# Substitutions in a minibinder against a CbrC family protein

The target is a CbrC family protein.

Target sequence: MSTSLPFFRYHPDPLASGSIRVAAETCDCCKRDRGWIYTATFYTAHEVDGRFCPWCIADGSAAERFAGEFTDSYGLDGVSEDVLHEVTRRTPGFHAWQDPHWLVHCQDAAAFVGEVGYTELAARPEALDQLRTDMRLDGWHDEKQLEHFLTHLGVGATAMLFRCTVCGTHLAYTDAS

Starting binder sequence: MPPPKPVRIGDIAIYVKYVYKDRDGIPIVKLLVVSEEGEERVTLALTKEEKKEFMKKFKEEAQ

Computed backbone of the complex, before any changes:
Amino acid sequence: MSTSLPFFRYHPDPLASGSIRVAAETCDCCKRDRGWIYTATFYTAHEVDGRFCPWCIADGSAAERFAGEFTDSYGLDGVSEDVLHEVTRRTPGFHAWQDPHWLVHCQDAAAFVGEVGYTELAARPEALDQLRTDMRLDGWHDEKQLEHFLTHLGVGATAMLFRCTVCGTHLAYTDAS
Amino acid sequence: MPPPKPVRIGDIAIYVKYVYKDRDGIPIVKLLVVSEEGEERVTLALTKEEKKEFMKKFKEEAQ
């Protein structure tokens, strides 16, 4: 029990990311207190809090019973239906300021690493370069302002860091309130 | 739980897709608007009172 959380291919360390926490709380799905609870958003048309244990997430029962998903499926067009369903129905989501955006690479969903700042991104120059490219395409034309924004990630705005499940490269997007 | 019913206005169907609170605790209602031309997503950031009234009216009009 104490160390046997389900494995999540697309969110391998949900304790470190904060999406799951140690808590003496009852799961909304199975009605048991197993010592861990999901803390992020559950997306459904119904008015539920969506505080589920990791096991009810992993086996898909929470998503099925409450007709919802742990991340918005918009933008996951380039992956198989099986991958789409695993990410949205059987994987913990993550805390975000804007609508969460699950990254895709090598025709598979990427694995969510965590919400990070510049220090963590600087150790992964491929993710920084990809961010610069994406920001330039999104209308950031002043290179001084772009670099200032990146070097201040973690003070206000943050980055959502992913790792490709196929090739292992890192990729990210930025999130701000 | 039964699937939510849309509000229909002519050939347009409007569904409540998601109801949640954002990271600041602000009520969010996300709509899916379906027409002959396709689907469009609309996000409403509402006060607590606005969300209550919206959901009440939506349920009354849904078919």

All structures and outcomes described here are computational predictions, and none comes from an experiment.

## The binder loop near target W97

Round 1 makes R23P in the loop after the binder's second strand, and the modelled interface is essentially unchanged. Arginine lies against target A96 and W97 and forms a salt bridge with target E115. Proline keeps the packing and gives up the charge pair, so either that pair adds little or a stiffer loop offsets its loss. The starting design remains the best design so far.

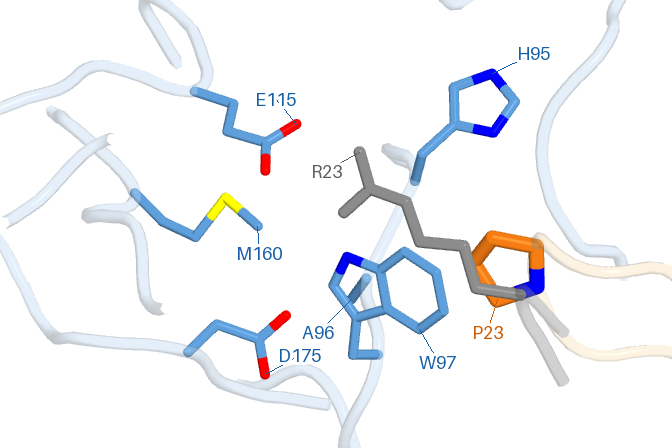
R23P, with the old side chain in gray, the new one in orange and target residues, including A96, W97 and E115, in blue. In every panel, a dashed line is a polar contact in that particular model; a bond that most other predictions lack is treated as absent in the text.

With V19S+R23L in round 2, the modelled interface deteriorates. On the second strand, serine retains valine's backbone hydrogen bond with target T44 and adds a hydrogen bond to target E47. Leucine, like proline, touches target A96 and W97 without the salt bridge. The cost cannot be assigned to either substitution, and neither is kept.

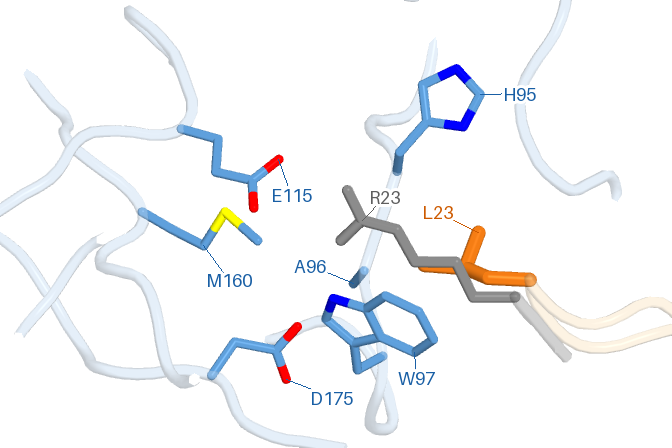
R23L beside target A96, W97 and E115.

Round 3 tests R23F, and the modelled interface deteriorates. The variant cannot be placed reliably on the target, so what replaces arginine's packing and salt bridge is unknown. A bulky ring may fit poorly here, even with target W97 nearby as a possible aromatic partner. R23 stays.

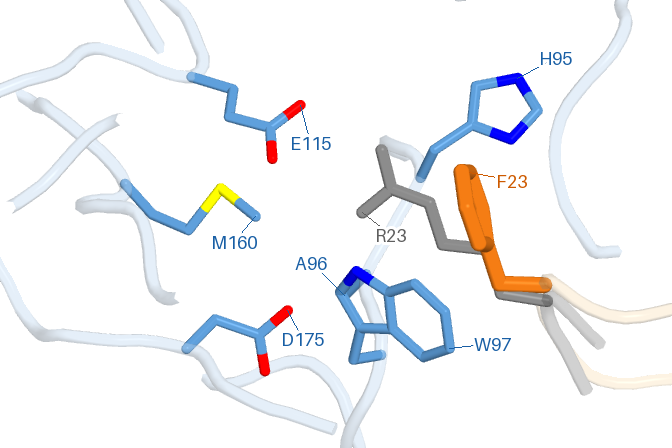
R23F with target H95, A96, W97 and E115.

## The binder's N-terminal loop

In round 4, P4L improves the modelled interface. Proline in the N-terminal loop touches only target A45, whereas leucine also reaches target H46. Nearby, the backbone of binder M1 gains a hydrogen bond with that of target R65, and the backbone of binder P2 gains one to target H46. Leucine's reach and the removal of proline's backbone constraint probably help the terminus settle against the target. P4L is carried forward.

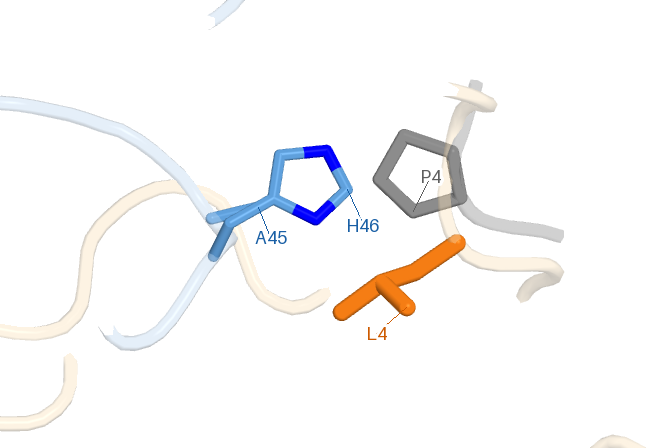
P4L next to target A45 and H46.

Round 5 introduces M1P, and the modelled interface deteriorates sharply. Methionine at the tip of the chain rests against target H46 and F66 while its backbone bonds to target R65. No dependable arrangement is predicted for the variant, but proline's compact ring plausibly cannot span the surface that a long, flexible side chain covers. M1 is retained.

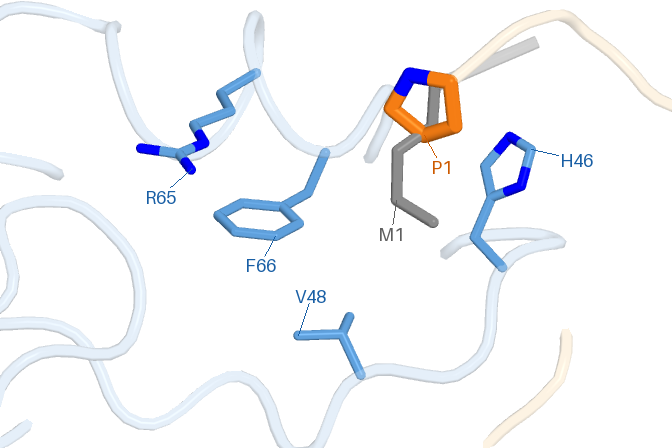
M1P among target H46, V48, R65 and F66.

## The binder's strands and the adjoining loop

K30L, in round 6, causes the modelled interface to deteriorate. Lysine on the third strand forms a salt bridge with target D99, while leucine makes no lasting contact with the target. Binder V19 gains contact with target A45, which apparently does not make up for leaving the aspartate without its positive partner. The lysine stays.

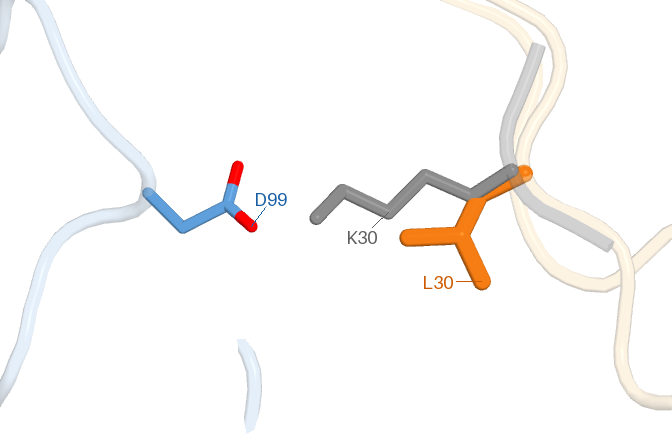
K30L opposite target D99.

Round 7 makes V19N, and the modelled interface improves. Asparagine keeps the backbone hydrogen bond with target T44, lies against target A45 and adds a hydrogen bond to target E47, which valine's hydrocarbon side chain cannot offer. The gain comes although binder Y20 loses its hydrogen bond to target D99 and binder K51 its salt bridge with target E47. An amide seems well suited to this polar target loop, and V19N joins the best design so far.

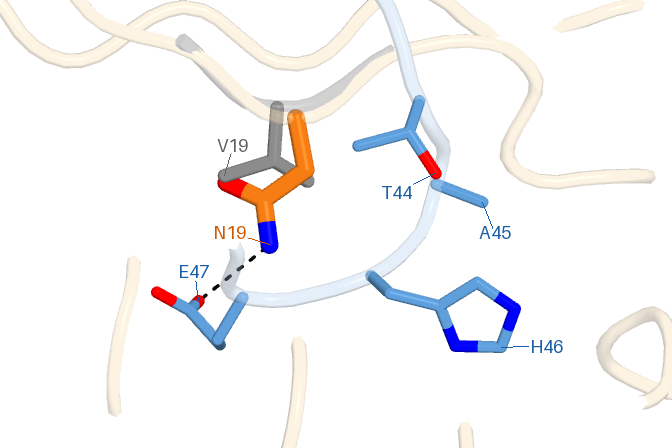
V19N alongside target T44, A45, H46 and E47.

With Y18K in round 8, the modelled interface deteriorates severely. This second-strand tyrosine nestles against target Y43, T44, E69 and D72 and hydrogen bonds to both acidic residues. Lysine touches Y43 and forms a salt bridge with D72, but the binder shifts and its K17 loses a backbone hydrogen bond with target A45. A charge pair appears to be a poor exchange for a broad ring with a polar tip, and Y18 is kept.

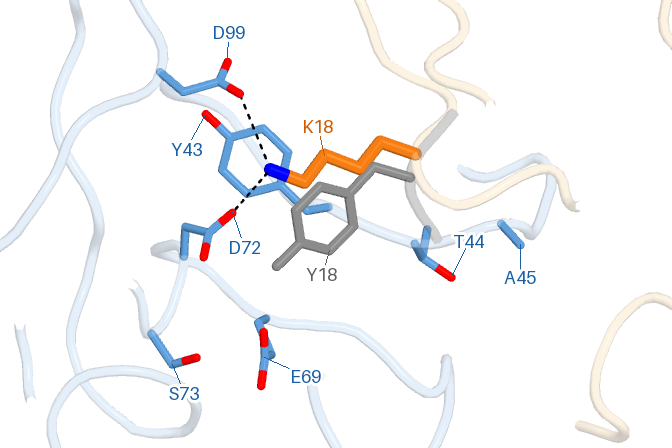
Y18K with target Y43, T44, E69 and D72.

In round 9, R23Y makes the modelled interface deteriorate. The loop arginine here contacts target H95 and W97 and pairs with target E115, whereas tyrosine keeps only the contact with W97. Binder Y20 regains its hydrogen bond to target D99, but this is not enough. Together with R23F, the result suggests that aromatic side chains suit this position poorly, and the substitution is dropped.

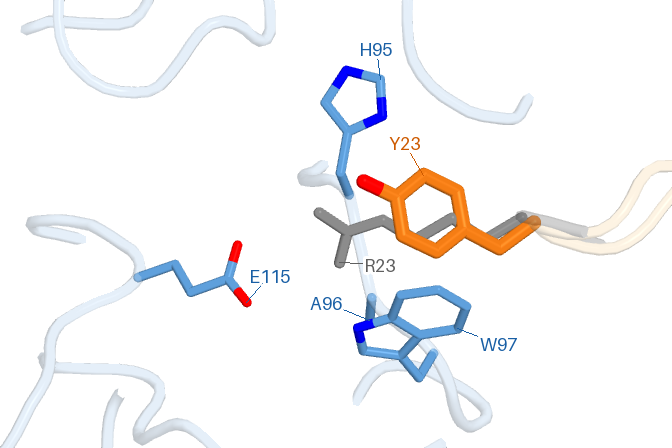
R23Y near target H95, A96, W97 and E115.

Round 10 combines Y20N+R41M, and the modelled interface deteriorates greatly. On the second strand, tyrosine's packing against target T41 and Y43 gives way to hydrogen bonds from asparagine to target D49 and the backbone of target V48. On the fourth strand, arginine's salt bridge with target D72 is lost, and methionine only grazes target D72 and D99.

The neighbouring contacts also rearrange. Binder K17 moves its backbone bond from target A45 to T44 and pairs with target E69, binder Y18 loses its hydrogen bond to E69 and meets target T41, and binder L4 leaves target H46. This suggests a slip in strand pairing, which either substitution could cause. Neither is kept.

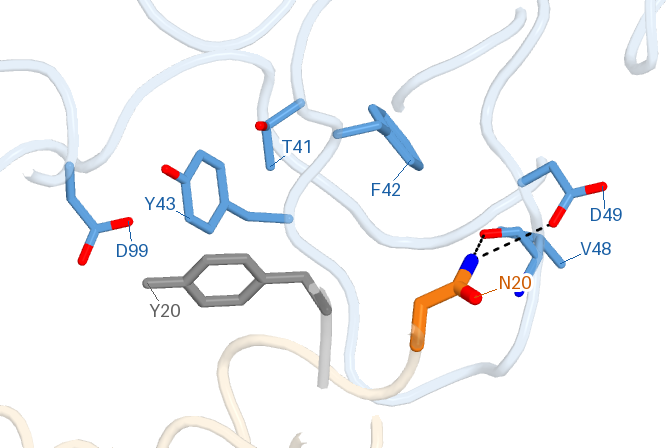
Y20N with target T41, Y43, V48 and D49.

## The target loop from T44 to E47

L4V+K51I, in round 11, brings a large deterioration of the modelled interface. Beforehand, leucine covers target A45 and H46, while K51 in the binder's helix only brushes target E47. The variant has no trustworthy placement from which to read new contacts. Valine may be too short for position 4, but its effect cannot be separated from that of losing the lysine. Both substitutions are set aside.

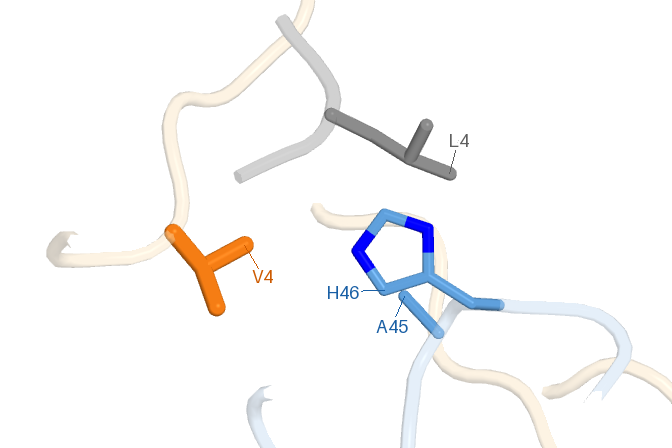
L4V near target A45 and H46, with the variant laid onto the earlier design's pose.

Round 12 tests N19S, and the modelled interface deteriorates steeply. Serine preserves the hydrogen bonds with target T44 and E47 but loses asparagine's contact with target A45, and binder Y18 no longer rests against target E69. Hydrogen bonding alone therefore seems insufficient at position 19, where the side chain probably also has to fill space along the loop. The best design so far is unchanged.

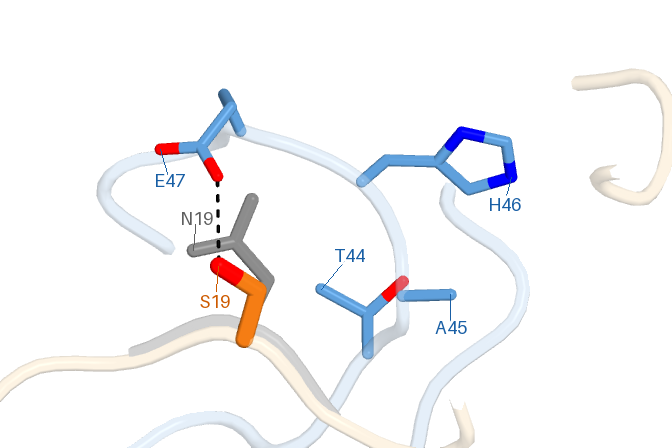
N19S beside target T44, A45 and E47.

With N19K+R41V in round 13, the modelled interface deteriorates heavily. The pair removes both the amide that bonds to target E47 and the arginine that pairs with target D72. The predicted complex is too uncertain to show what the new residues do, so the contacts cannot say which is responsible. Neither is carried forward.

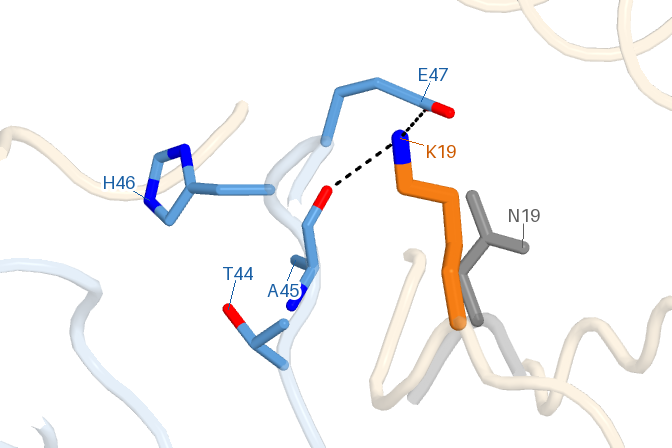
N19K with target T44, A45, H46 and E47.

Round 14 makes N19Q+D24W, and the modelled interface improves. Glutamine keeps the backbone bond with target T44 and exchanges asparagine's hydrogen bond to target E47 for one to the backbone of target A45. Longer by a methylene group, it lies along target A45, H46 and E47. In the binder loop, D24 scarcely reaches target W97, whereas tryptophan sets its large ring against target W97 and S177. Either gain in contact could explain the result, and both substitutions enter the best design so far.

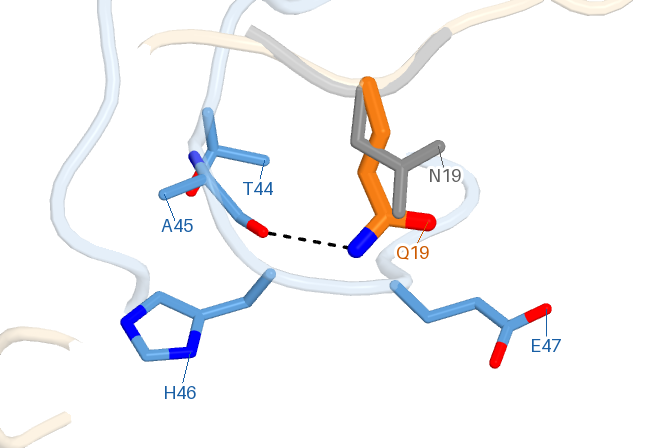
N19Q alongside target T44, A45, H46 and E47.

In round 15, Q19I makes the modelled interface deteriorate sharply. Isoleucine retains the backbone bond with target T44 and still touches target A45, H46 and E47, but it cannot reproduce glutamine's hydrogen bond to the A45 backbone. Binder V16 also loses contact with target A45, as does binder Y18 with target E69. Bulk without a polar end appears inadequate, and Q19 stays.

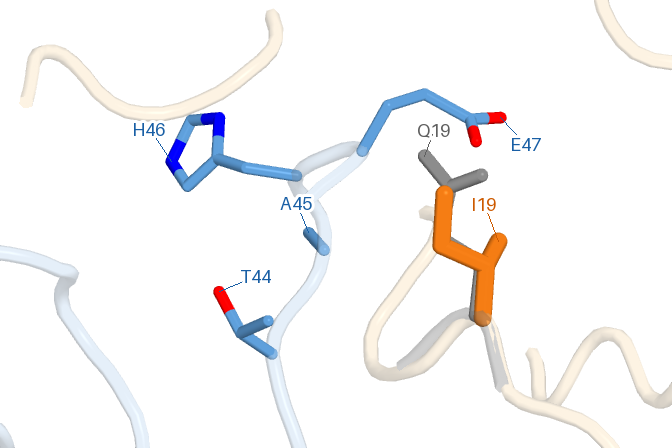
Q19I next to target T44, A45, H46 and E47.

## The binder's second strand and the loops on either side

Round 16 introduces R23K, and the modelled interface deteriorates. Lysine maintains the salt bridge with target E115 and the contact with target A96, but loses arginine's contacts with target H95 and W97. Positive charge alone does not seem to be what this loop position needs, and arginine's flat guanidinium group may supply useful packing. R23 is retained.

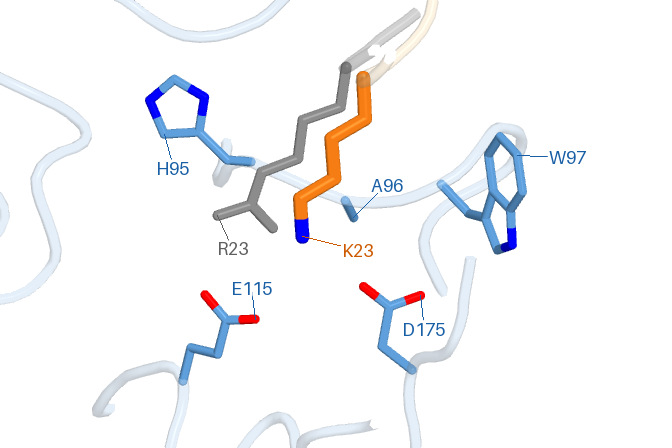
R23K among target H95, A96, W97 and E115.

L4F follows in round 17, with a severe deterioration of the modelled interface. Leucine contacts both target A45 and H46, while phenylalanine, despite its size, touches only A45. The rigid ring may be the wrong shape for this spot, although so modest a change in contacts does not fully explain the size of the effect. Leucine is kept.

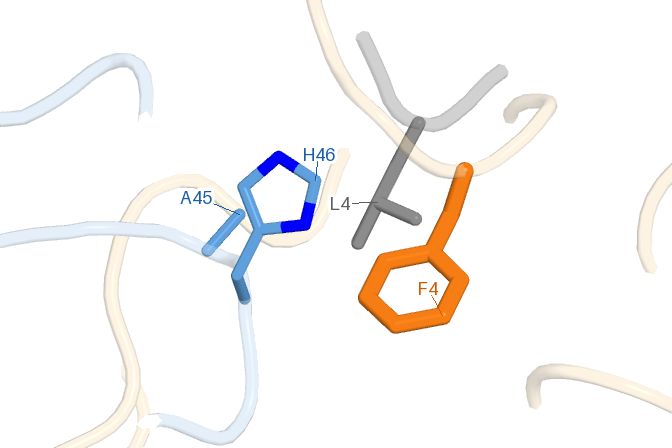
L4F beside target A45 and H46.

With Y18R in round 18, the modelled interface deteriorates greatly. Arginine leaves the tyrosine's site among target Y43, T44, E69 and D72 and lies against target Q98 and D99 instead. The binder moves, separating its L4 from target H46 and its R23 from target H95, and breaking the backbone bond between its K17 and target A45. As with lysine, a flexible cation seems unable to hold the strand in place. Y18 remains.

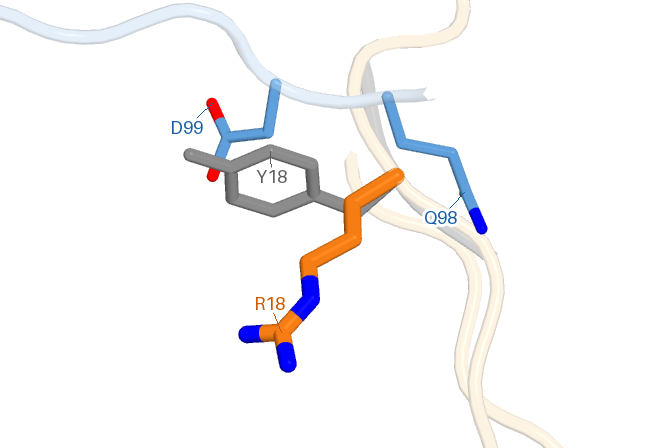
Y18R near target Q98 and D99, with the old binder laid onto the new pose.

Round 19 tests K17Q+Q19W, and the modelled interface deteriorates by a wide margin. Position 17 loses its backbone hydrogen bond with target A45 and is left just skimming that residue. Tryptophan keeps the bond with target T44 and the contact with A45, but it bonds to the backbone of target H46 instead of A45 and lacks glutamine's packing against H46 and E47.

Elsewhere, binder K21 gains a salt bridge with target D49 and binder M55 meets target E47, while binder Y18 loses its hydrogen bonds to target E69 and D72 and its packing against E69. The disturbance along the second strand probably outweighs the new contacts, though neither substitution is tested alone. Both are dropped.

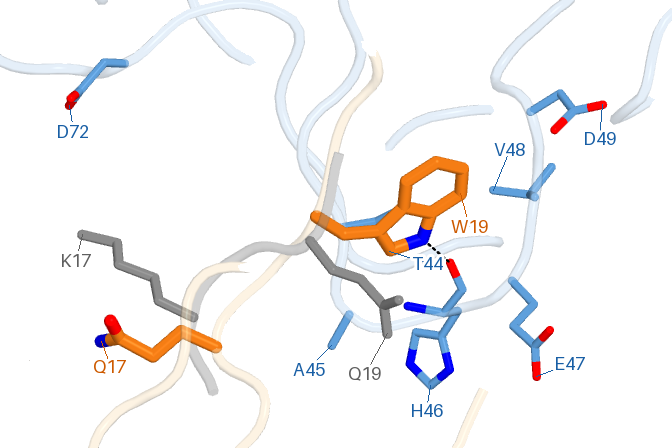
K17Q+Q19W with target T44, A45, H46, E47, D49 and D72.

## The interface as a whole

The best design overall is the one from round 14. It differs from the start by P4L+V19Q+D24W, and its modelled interface is greatly improved and confidently predicted.

Final binder sequence: MPPLKPVRIGDIAIYVKYQYKDRWGIPIVKLLVVSEEGEERVTLALTKEEKKEFMKKFKEEAQ

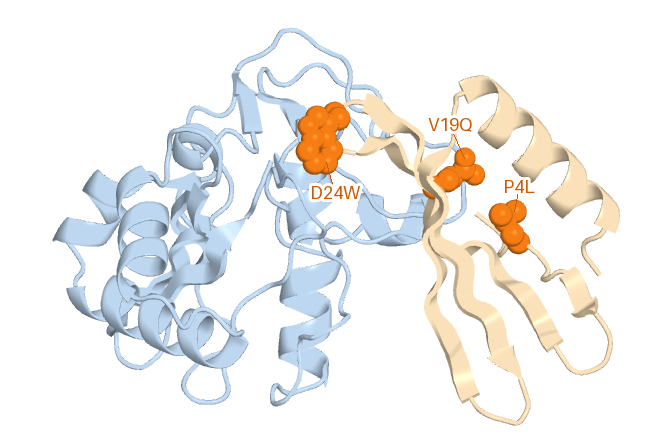
The whole final complex, with the target in pale blue, the binder in pale orange and the side chains that differ from the start as orange spheres.

The predictions favor a binder whose second strand pairs with the target backbone, through binder K17 to target A45 and binder Q19 to target T44. At position 18 they favor tyrosine, which combines packing around target Y43 with hydrogen bonds to target E69 and D72. Lysine and arginine both displace the binder despite these acidic neighbours. Position 19 does best with an amide that both packs and hydrogen bonds, since serine falls far behind asparagine and isoleucine far behind glutamine.

At the binder's N-terminus, the preferred side chains are flexible and nonpolar: methionine at position 1 against target H46, V48 and F66, and leucine at position 4 against target A45 and H46. Proline at either position and phenylalanine at position 4 are disfavored. Near target W97, arginine at position 23 does better than lysine, phenylalanine or tyrosine, although proline matches it in the starting design. Binder W24 extends this patch, but its benefit is seen only together with Q19.

Around the second strand, the predictions favor keeping binder K30 opposite target D99 over a nonpolar leucine. The best design also retains Y20 against target T41 and Y43, R41 paired with target D72, and K51 paired with target E47, though these positions are changed only in combination and their separate contributions are unresolved. Overall, the predictions favor side chains that add close contact while preserving the strand pairing and the setting of binder Y18, and disfavor new bonds gained at the expense of either.